Side-chain replacements in a nanobody designed against an Hpt domain

A tyrosine on one of the target's helices is the most distinctive residue of this site, since all three CDR loops of the starting nanobody meet it. The target is an Hpt domain-containing protein from Alphaproteobacteria. All structures and binding effects described here come from computation, and none is an experimental result.

Target sequence: MVAEFSNPHIPTGDAPLFDLNHLQRYTGEDADLQKELLSLMIEQAERCLGLMMIAQERSDWRTAVHTLKGAARGVGAFALGDLCDQAEELPDIAWPGARVKIKYGIAATREAFGDLAG

Starting nanobody: QVQLQESGGGLVQAGGSLRLSCAVSGSAIRILLMGWYRQAPGKQREFVASIAIGGKINYRDSVKGRFTISRDNAKNTVYLQMNSLKPEDTAVYYCNAEIIRLTELIEFGNYWGQGTQVTVSS

Co-folded model of the target and the binder:
């Protein structure tokens, strides 16, 4: 708990799955740019999840989770970002559970993007 | 490696002008947002101006009409034209950028320059 200031069993806090206003800081109403950035984040999320699945060393895990966290927060997917923040420094015994939570989080995030991601 | 390099600071008389530049270096980058912050001695760092990849520009109220932010996408460089400078504009000015690195792993990052001193003599 010292490394985490919230209960680790409650990963879905108050953060939104997708904050369009945050994305619009970059894109305004440019639908093509919105689609590009959201598609890049989803592609990255799938890559990072794959790396998490095969991680053996803590450094490999941390890198994959940190990369996904940054990508998620970059487009306004703050719930997924918070899940990643909670998972970043987890010991390997906790990794199977974190993979499941993040896989579900990616799916929920993609659904929240809706037609904007194409 | 992403690096930000400010230039253009210096000493200027009140009412004068300076133009700050911030060049971003790094391979395979896409700059989402660039901006300028400043920090006077004993004060918190404060926002000055920003320009987003989509073109949206924001200014701190106290600099509107005097400062103009612009960019040169070919050079990955942002500029801050500062006119009608006042002694209260004296500060270290920092460049800030939010960037996607488009390497094998796509990375979002927030980067800062080292800062450039602007001094407006009273």

Numbering is sequential along each chain, with no antibody scheme applied. The tyrosine, target Tyr26, lies against binder Leu32 and Leu33 of CDR1 and Ala52 and Ile53 of CDR2, and forms hydrogen bonds with binder Gly54 and Glu98. Binder Arg30 and Glu98 make salt bridges to target Glu36 and Arg25, respectively, while CDR3 extends across target Leu40, Gln44, Ala71, Gly74 and Val75. Each mutant is made from and compared with the working design, the best sequence so far, which is initially the starting nanobody.

(1) F108L is predicted to be deleterious. Binder Phe108, in CDR3, rests on target Ala71, Gly74 and Val75, whereas the leucine mutant cannot be placed reliably on the target. These small helical residues probably leave room for a broad ring, which leucine would fill less well. Phe108 stays.

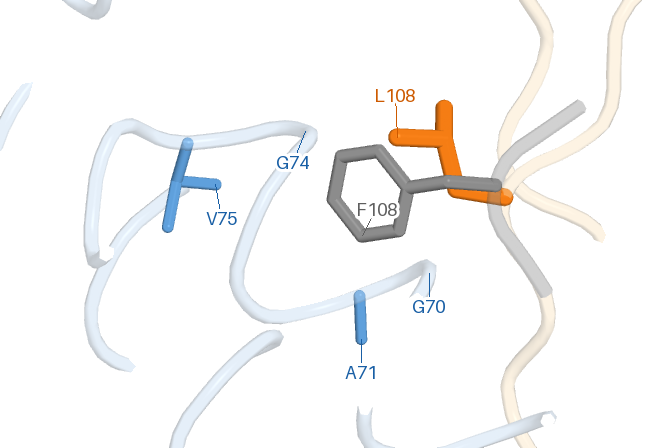
F108L near target Ala71, Gly74 and Val75, with the old side chain in gray, the new one in orange and target residues in blue. Each close-up shows one of several predicted models, with close polar atoms joined by dashes; only those that persist from model to model count as bonds in the text.

(2) L33H is computed to be unfavorable. Binder Leu33, in CDR1, lies against target Tyr26, and with histidine the binding geometry becomes uncertain. A flat, polar imidazole may suit this spot less well than an aliphatic side chain, and the replacement is dropped.

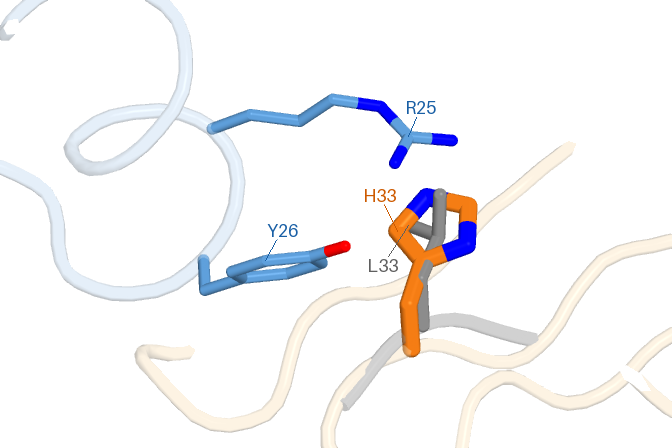
L33H beside target Arg25 and Tyr26.

(3) F108W is expected to enhance affinity. The CDR3 tryptophan keeps the contacts that phenylalanine makes with target Ala71, Gly74 and Val75, and also reaches Leu40 and Met41. The larger indole appears to span the space between two helical segments and bury more nonpolar surface. This mutant becomes the working design.

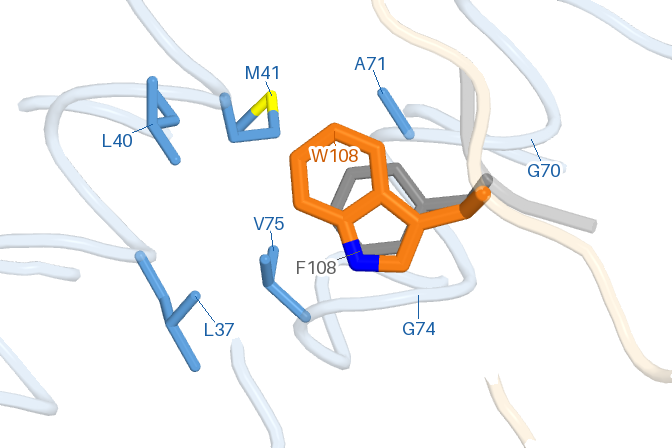
F108W among target Leu40, Met41, Ala71, Gly74 and Val75.

(4) L32I is predicted to diminish binding sharply. Binder Leu32, in CDR1, touches both Tyr26 and Leu37 of the target, but its isomer yields no dependable model of the complex. Size and hydrophobicity hardly change, so shape is the likely cause, as isoleucine branches closer to the backbone. Leu32 is retained.

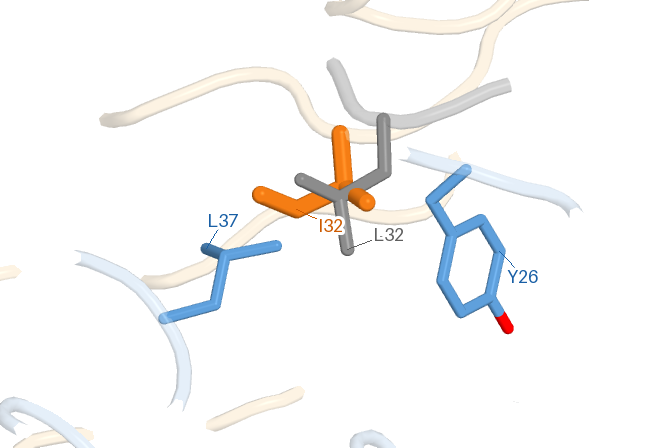
L32I with target Tyr26 and Leu37.

(5) E98L is predicted to be very harmful and is discarded. Binder Glu98, in CDR3, forms a salt bridge with target Arg25 and both hydrogen-bonds to and leans on Tyr26. Leucine can supply neither polar interaction, which plausibly explains why the mutant has no well-defined position on the target.

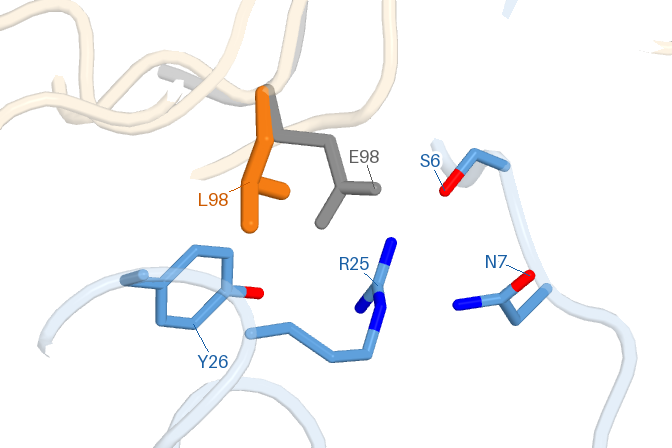
E98L laid onto the earlier design's pose, near target Ser6, Asn7, Arg25 and Tyr26.

(6) E98D+I106V is expected to reduce affinity. In CDR3, Asp98 preserves the glutamate's interactions with target Arg25 and Tyr26, while Val106 keeps the backbone hydrogen bond to target Gln44 and adds contact with Leu40. The contacts do not explain the decline, and neither shortened side chain can be blamed alone. Neither is adopted.

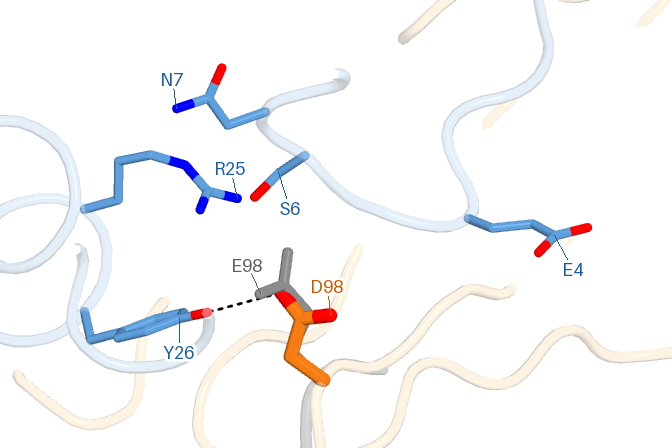
E98D near target Ser6, Asn7, Arg25 and Tyr26.

(7) For L105Q, the computed effect is unfavorable. Binder Leu105, in CDR3, sits against target Leu51 and Thr67, whereas glutamine only grazes target Gln44. The polar amide seems a poor substitute for a hydrocarbon on this partly nonpolar patch, and leucine stays.

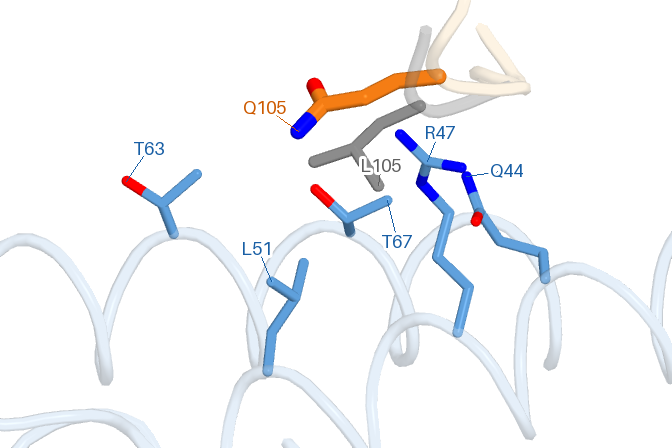
L105Q with target Gln44, Arg47, Leu51 and Thr67.

(8) N110D is predicted to be neutral. Binder Asn110, late in CDR3, contacts target Phe5, while the similarly sized aspartate just brushes target Glu4. The Phe5 contact therefore seems to contribute little. With no gain, the working design keeps Asn110.

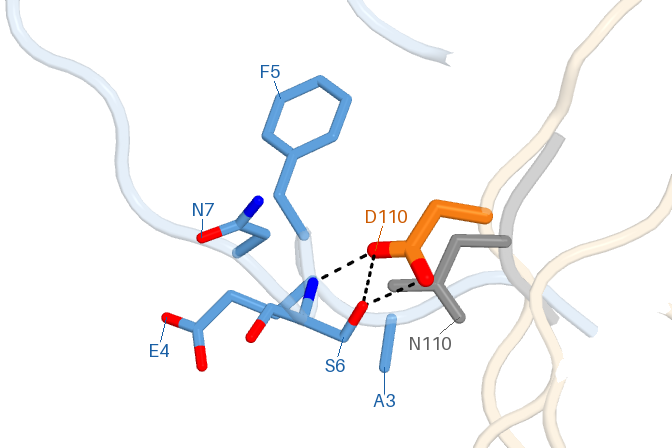
N110D beside target Glu4, Phe5 and Ser6.

(9) L33G is predicted to be strongly deleterious. Glycine removes the CDR1 side chain that meets target Tyr26, and no trustworthy arrangement of the complex emerges. A gap beside the tyrosine ring, perhaps together with a looser binder backbone, could account for the large loss. Binder Leu33 is kept.

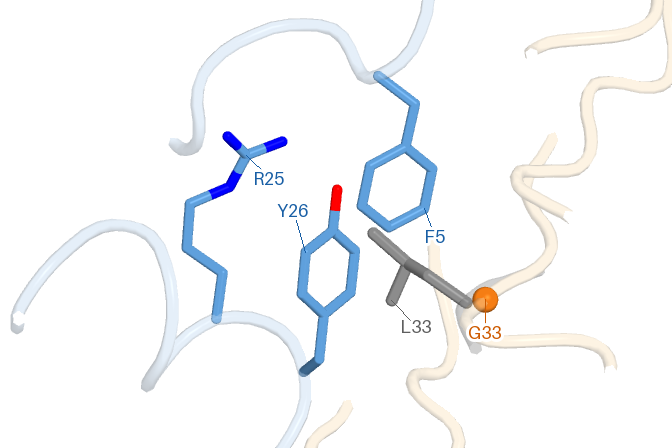
L33G near target Phe5, Arg25 and Tyr26.

(10) L105S is predicted to diminish binding and is set aside. The packing of binder Leu105 against target Leu51 and Thr67 gives way to faint contacts with Gln44 and Thr67, and the nanobody shifts on the target. Serine and glutamine differ in size but both fare worse than leucine, suggesting that nonpolar character matters here.

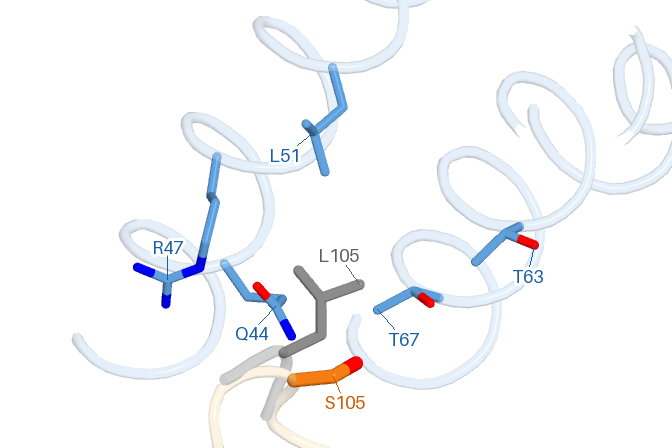
L105S with target Gln44, Leu51 and Thr67.

(11) W108F+N110E is computed to be unfavorable. Binder Phe108 touches only target Gly70 and Gly74, giving up the tryptophan's contacts with Leu40, Met41, Ala71 and Val75. Binder Glu110 loses target Phe5 and finds no stable partner. Elsewhere in CDR3, Ile106 gains packing against target Gln44, and Leu105 leaves target Leu51. Mutant 3 suggests that losing the indole contributes, although the share due to Glu110 is unknown. The working design is unchanged.

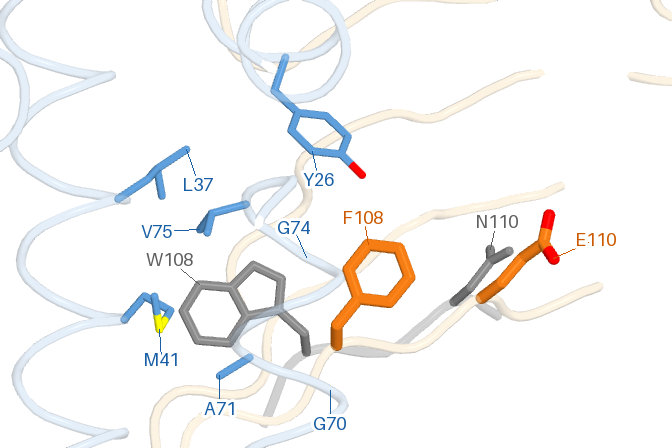
W108F+N110E with target Met41, Gly70, Ala71, Gly74 and Val75.

(12) R30H is expected to reduce affinity greatly. Binder Arg30, in CDR1, pairs with target Glu36, and the histidine mutant cannot be positioned with any certainty. Histidine is shorter and mostly uncharged at neutral pH, so it probably cannot sustain the salt bridge. Arg30 remains.

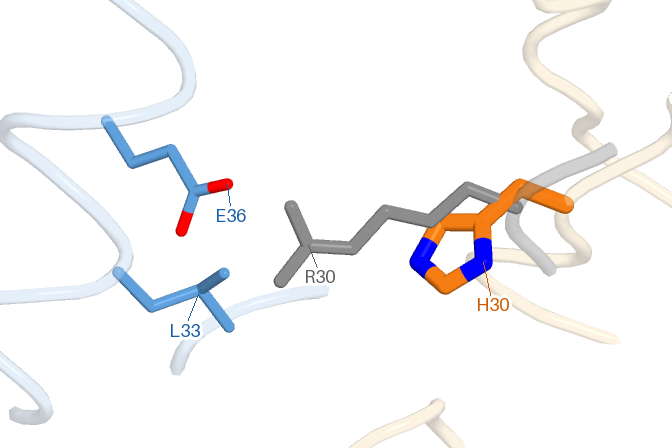
R30H beside target Leu33 and Glu36.

(13) N110Y is predicted to be harmful and is not kept. The CDR3 tyrosine lies against target Ser6, whereas asparagine contacts Phe5. Aspartate also gives up Phe5 at no evident cost, so that loss is an insufficient explanation. The bulk of the ring may be awkward beside the target's N-terminal segment.

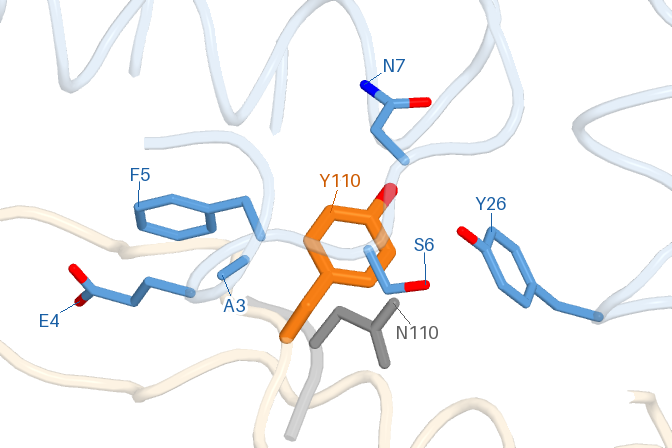
N110Y near target Glu4, Phe5, Ser6 and Tyr26.

(14) With A52E, the predicted effect is severely deleterious. The methyl group of binder Ala52, in CDR2, sits against target Tyr26, and glutamate leaves the binding mode unresolved. A longer, charged side chain would probably crowd the ring or be costly to bury. Alanine is retained.

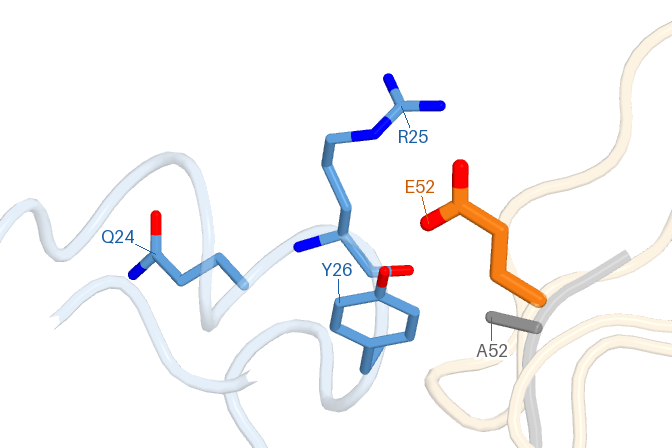
A52E beside target Gln24, Arg25 and Tyr26.

(15) G109H is computed to be unfavorable. Neither residue at this CDR3 position holds a lasting contact with the target, so direct contacts do not explain the result. The nanobody does shift, which may mean that glycine permits a loop shape next to binder Trp108 that histidine disturbs. Gly109 stays.

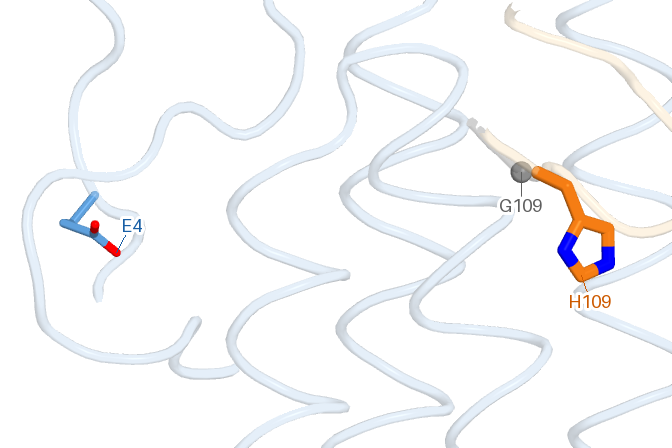
G109H with target Glu4.

(16) I106E is predicted to diminish binding markedly and is rejected. Binder Ile106, in CDR3, hydrogen-bonds through its backbone to target Gln44, while the mutant has no reliable placement. Glutamate could in principle make the same bond, so the cause may be a charge introduced near target Leu40 or a change in loop shape.

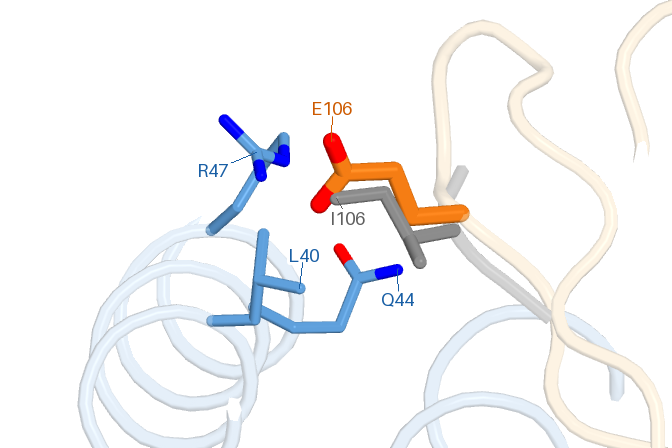
I106E near target Leu40, Gln44 and Arg47.

(17) G54A is predicted to be beneficial. In the working design, Gly54 of CDR2 only skims target Tyr26 and Leu33. Alanine regains the backbone-to-backbone hydrogen bond with Tyr26 seen in the starting complex and rests on target Thr27, while binder Trp108 picks up target Gly70. The methyl group may both add packing and steady the loop. G54A joins F108W in the working design.

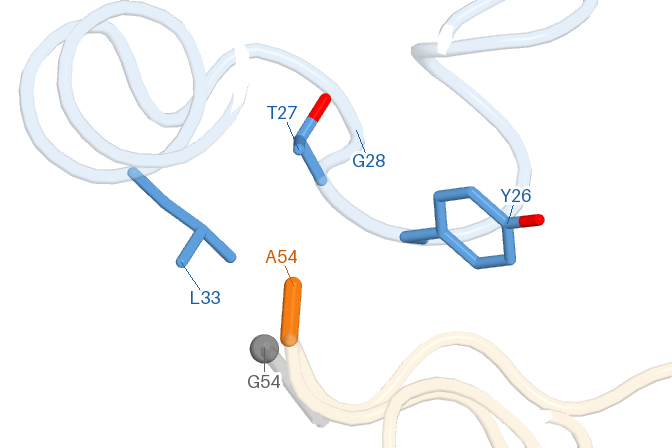
G54A with target Tyr26, Thr27, Gly28 and Leu33.

(18) I53M+E107Q is predicted to boost binding. In CDR2, Ile53 of the working design contacts only target Tyr26, whereas methionine also reaches target Leu33 and Leu37. In CDR3, Glu107 lightly touches target Gln44, and glutamine is similarly marginal at Gln44 and Thr67. Binder Leu102 gains target Leu40 and binder Leu105 gains target Gln44, while Trp108 loses its contact with target Gly70. Wider nonpolar packing by methionine is a plausible cause, but removal of the charge may also matter, and neither replacement is tested alone. Both are carried forward.

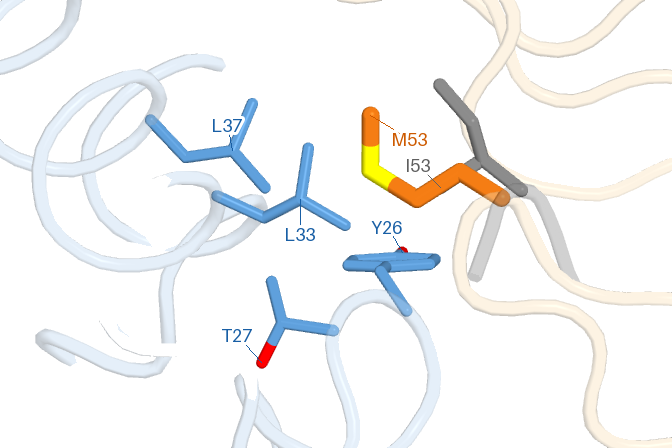
I53M among target Tyr26, Thr27, Leu33 and Leu37.

(19) L33F is expected to reduce affinity. Phenylalanine at this CDR1 position keeps the leucine's contact with target Tyr26 and adds Arg25, so the decline cannot be traced to a lost contact. Taken with the histidine and glycine mutants, it suggests a preference for a medium-sized aliphatic side chain. Leucine is retained.

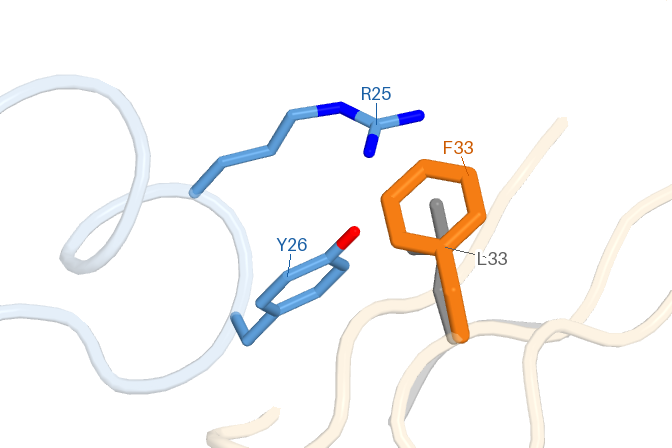
L33F beside target Arg25 and Tyr26.

The best design overall is F108W+G54A+I53M+E107Q. It is predicted to bind far better than the starting nanobody, with moderate confidence in the modelled interface.

Final nanobody: QVQLQESGGGLVQAGGSLRLSCAVSGSAIRILLMGWYRQAPGKQREFVASIAMAGKINYRDSVKGRFTISRDNAKNTVYLQMNSLKPEDTAVYYCNAEIIRLTELIQWGNYWGQGTQVTVSS

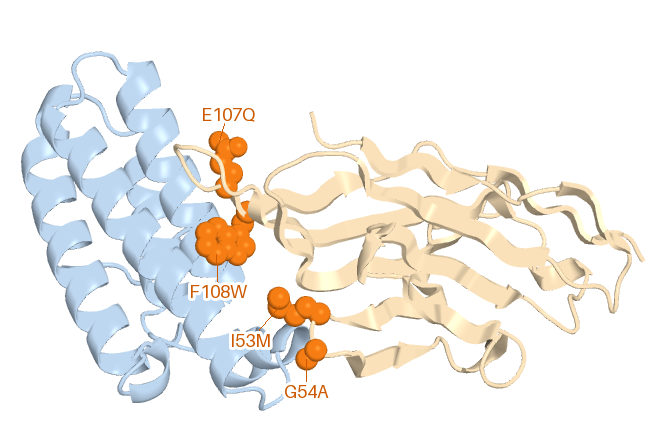
The final complex, with the target in pale blue, the binder in pale orange and side chains that differ from the start as orange spheres.

The predictions favor a binder that surrounds target Tyr26 with closely fitted nonpolar side chains: leucine at binder positions 32 and 33, and alanine at 52 and 54, the latter with a backbone hydrogen bond to the tyrosine. Binder Met53, favored in combination with Gln107, extends this cluster to target Leu33 and Leu37. Long charged side chains flank it, with binder Arg30 paired to target Glu36 and binder Glu98 to target Arg25. Further along CDR3, the models prefer a large aromatic at 108, reaching from target Leu40 and Met41 to Ala71, Gly74 and Val75, together with nonpolar Leu105 against target Leu51 and Thr67, and Ile106 with its backbone bonded to target Gln44.

The largest predicted losses come from replacing either salt-bridging residue with an uncharged one, putting glutamate at binder position 52 or 106, moving the branch point at 32, or removing the side chain at 33. The predictions also disfavor rings at 33, 109 and 110, polar residues at 105 and smaller side chains at 108.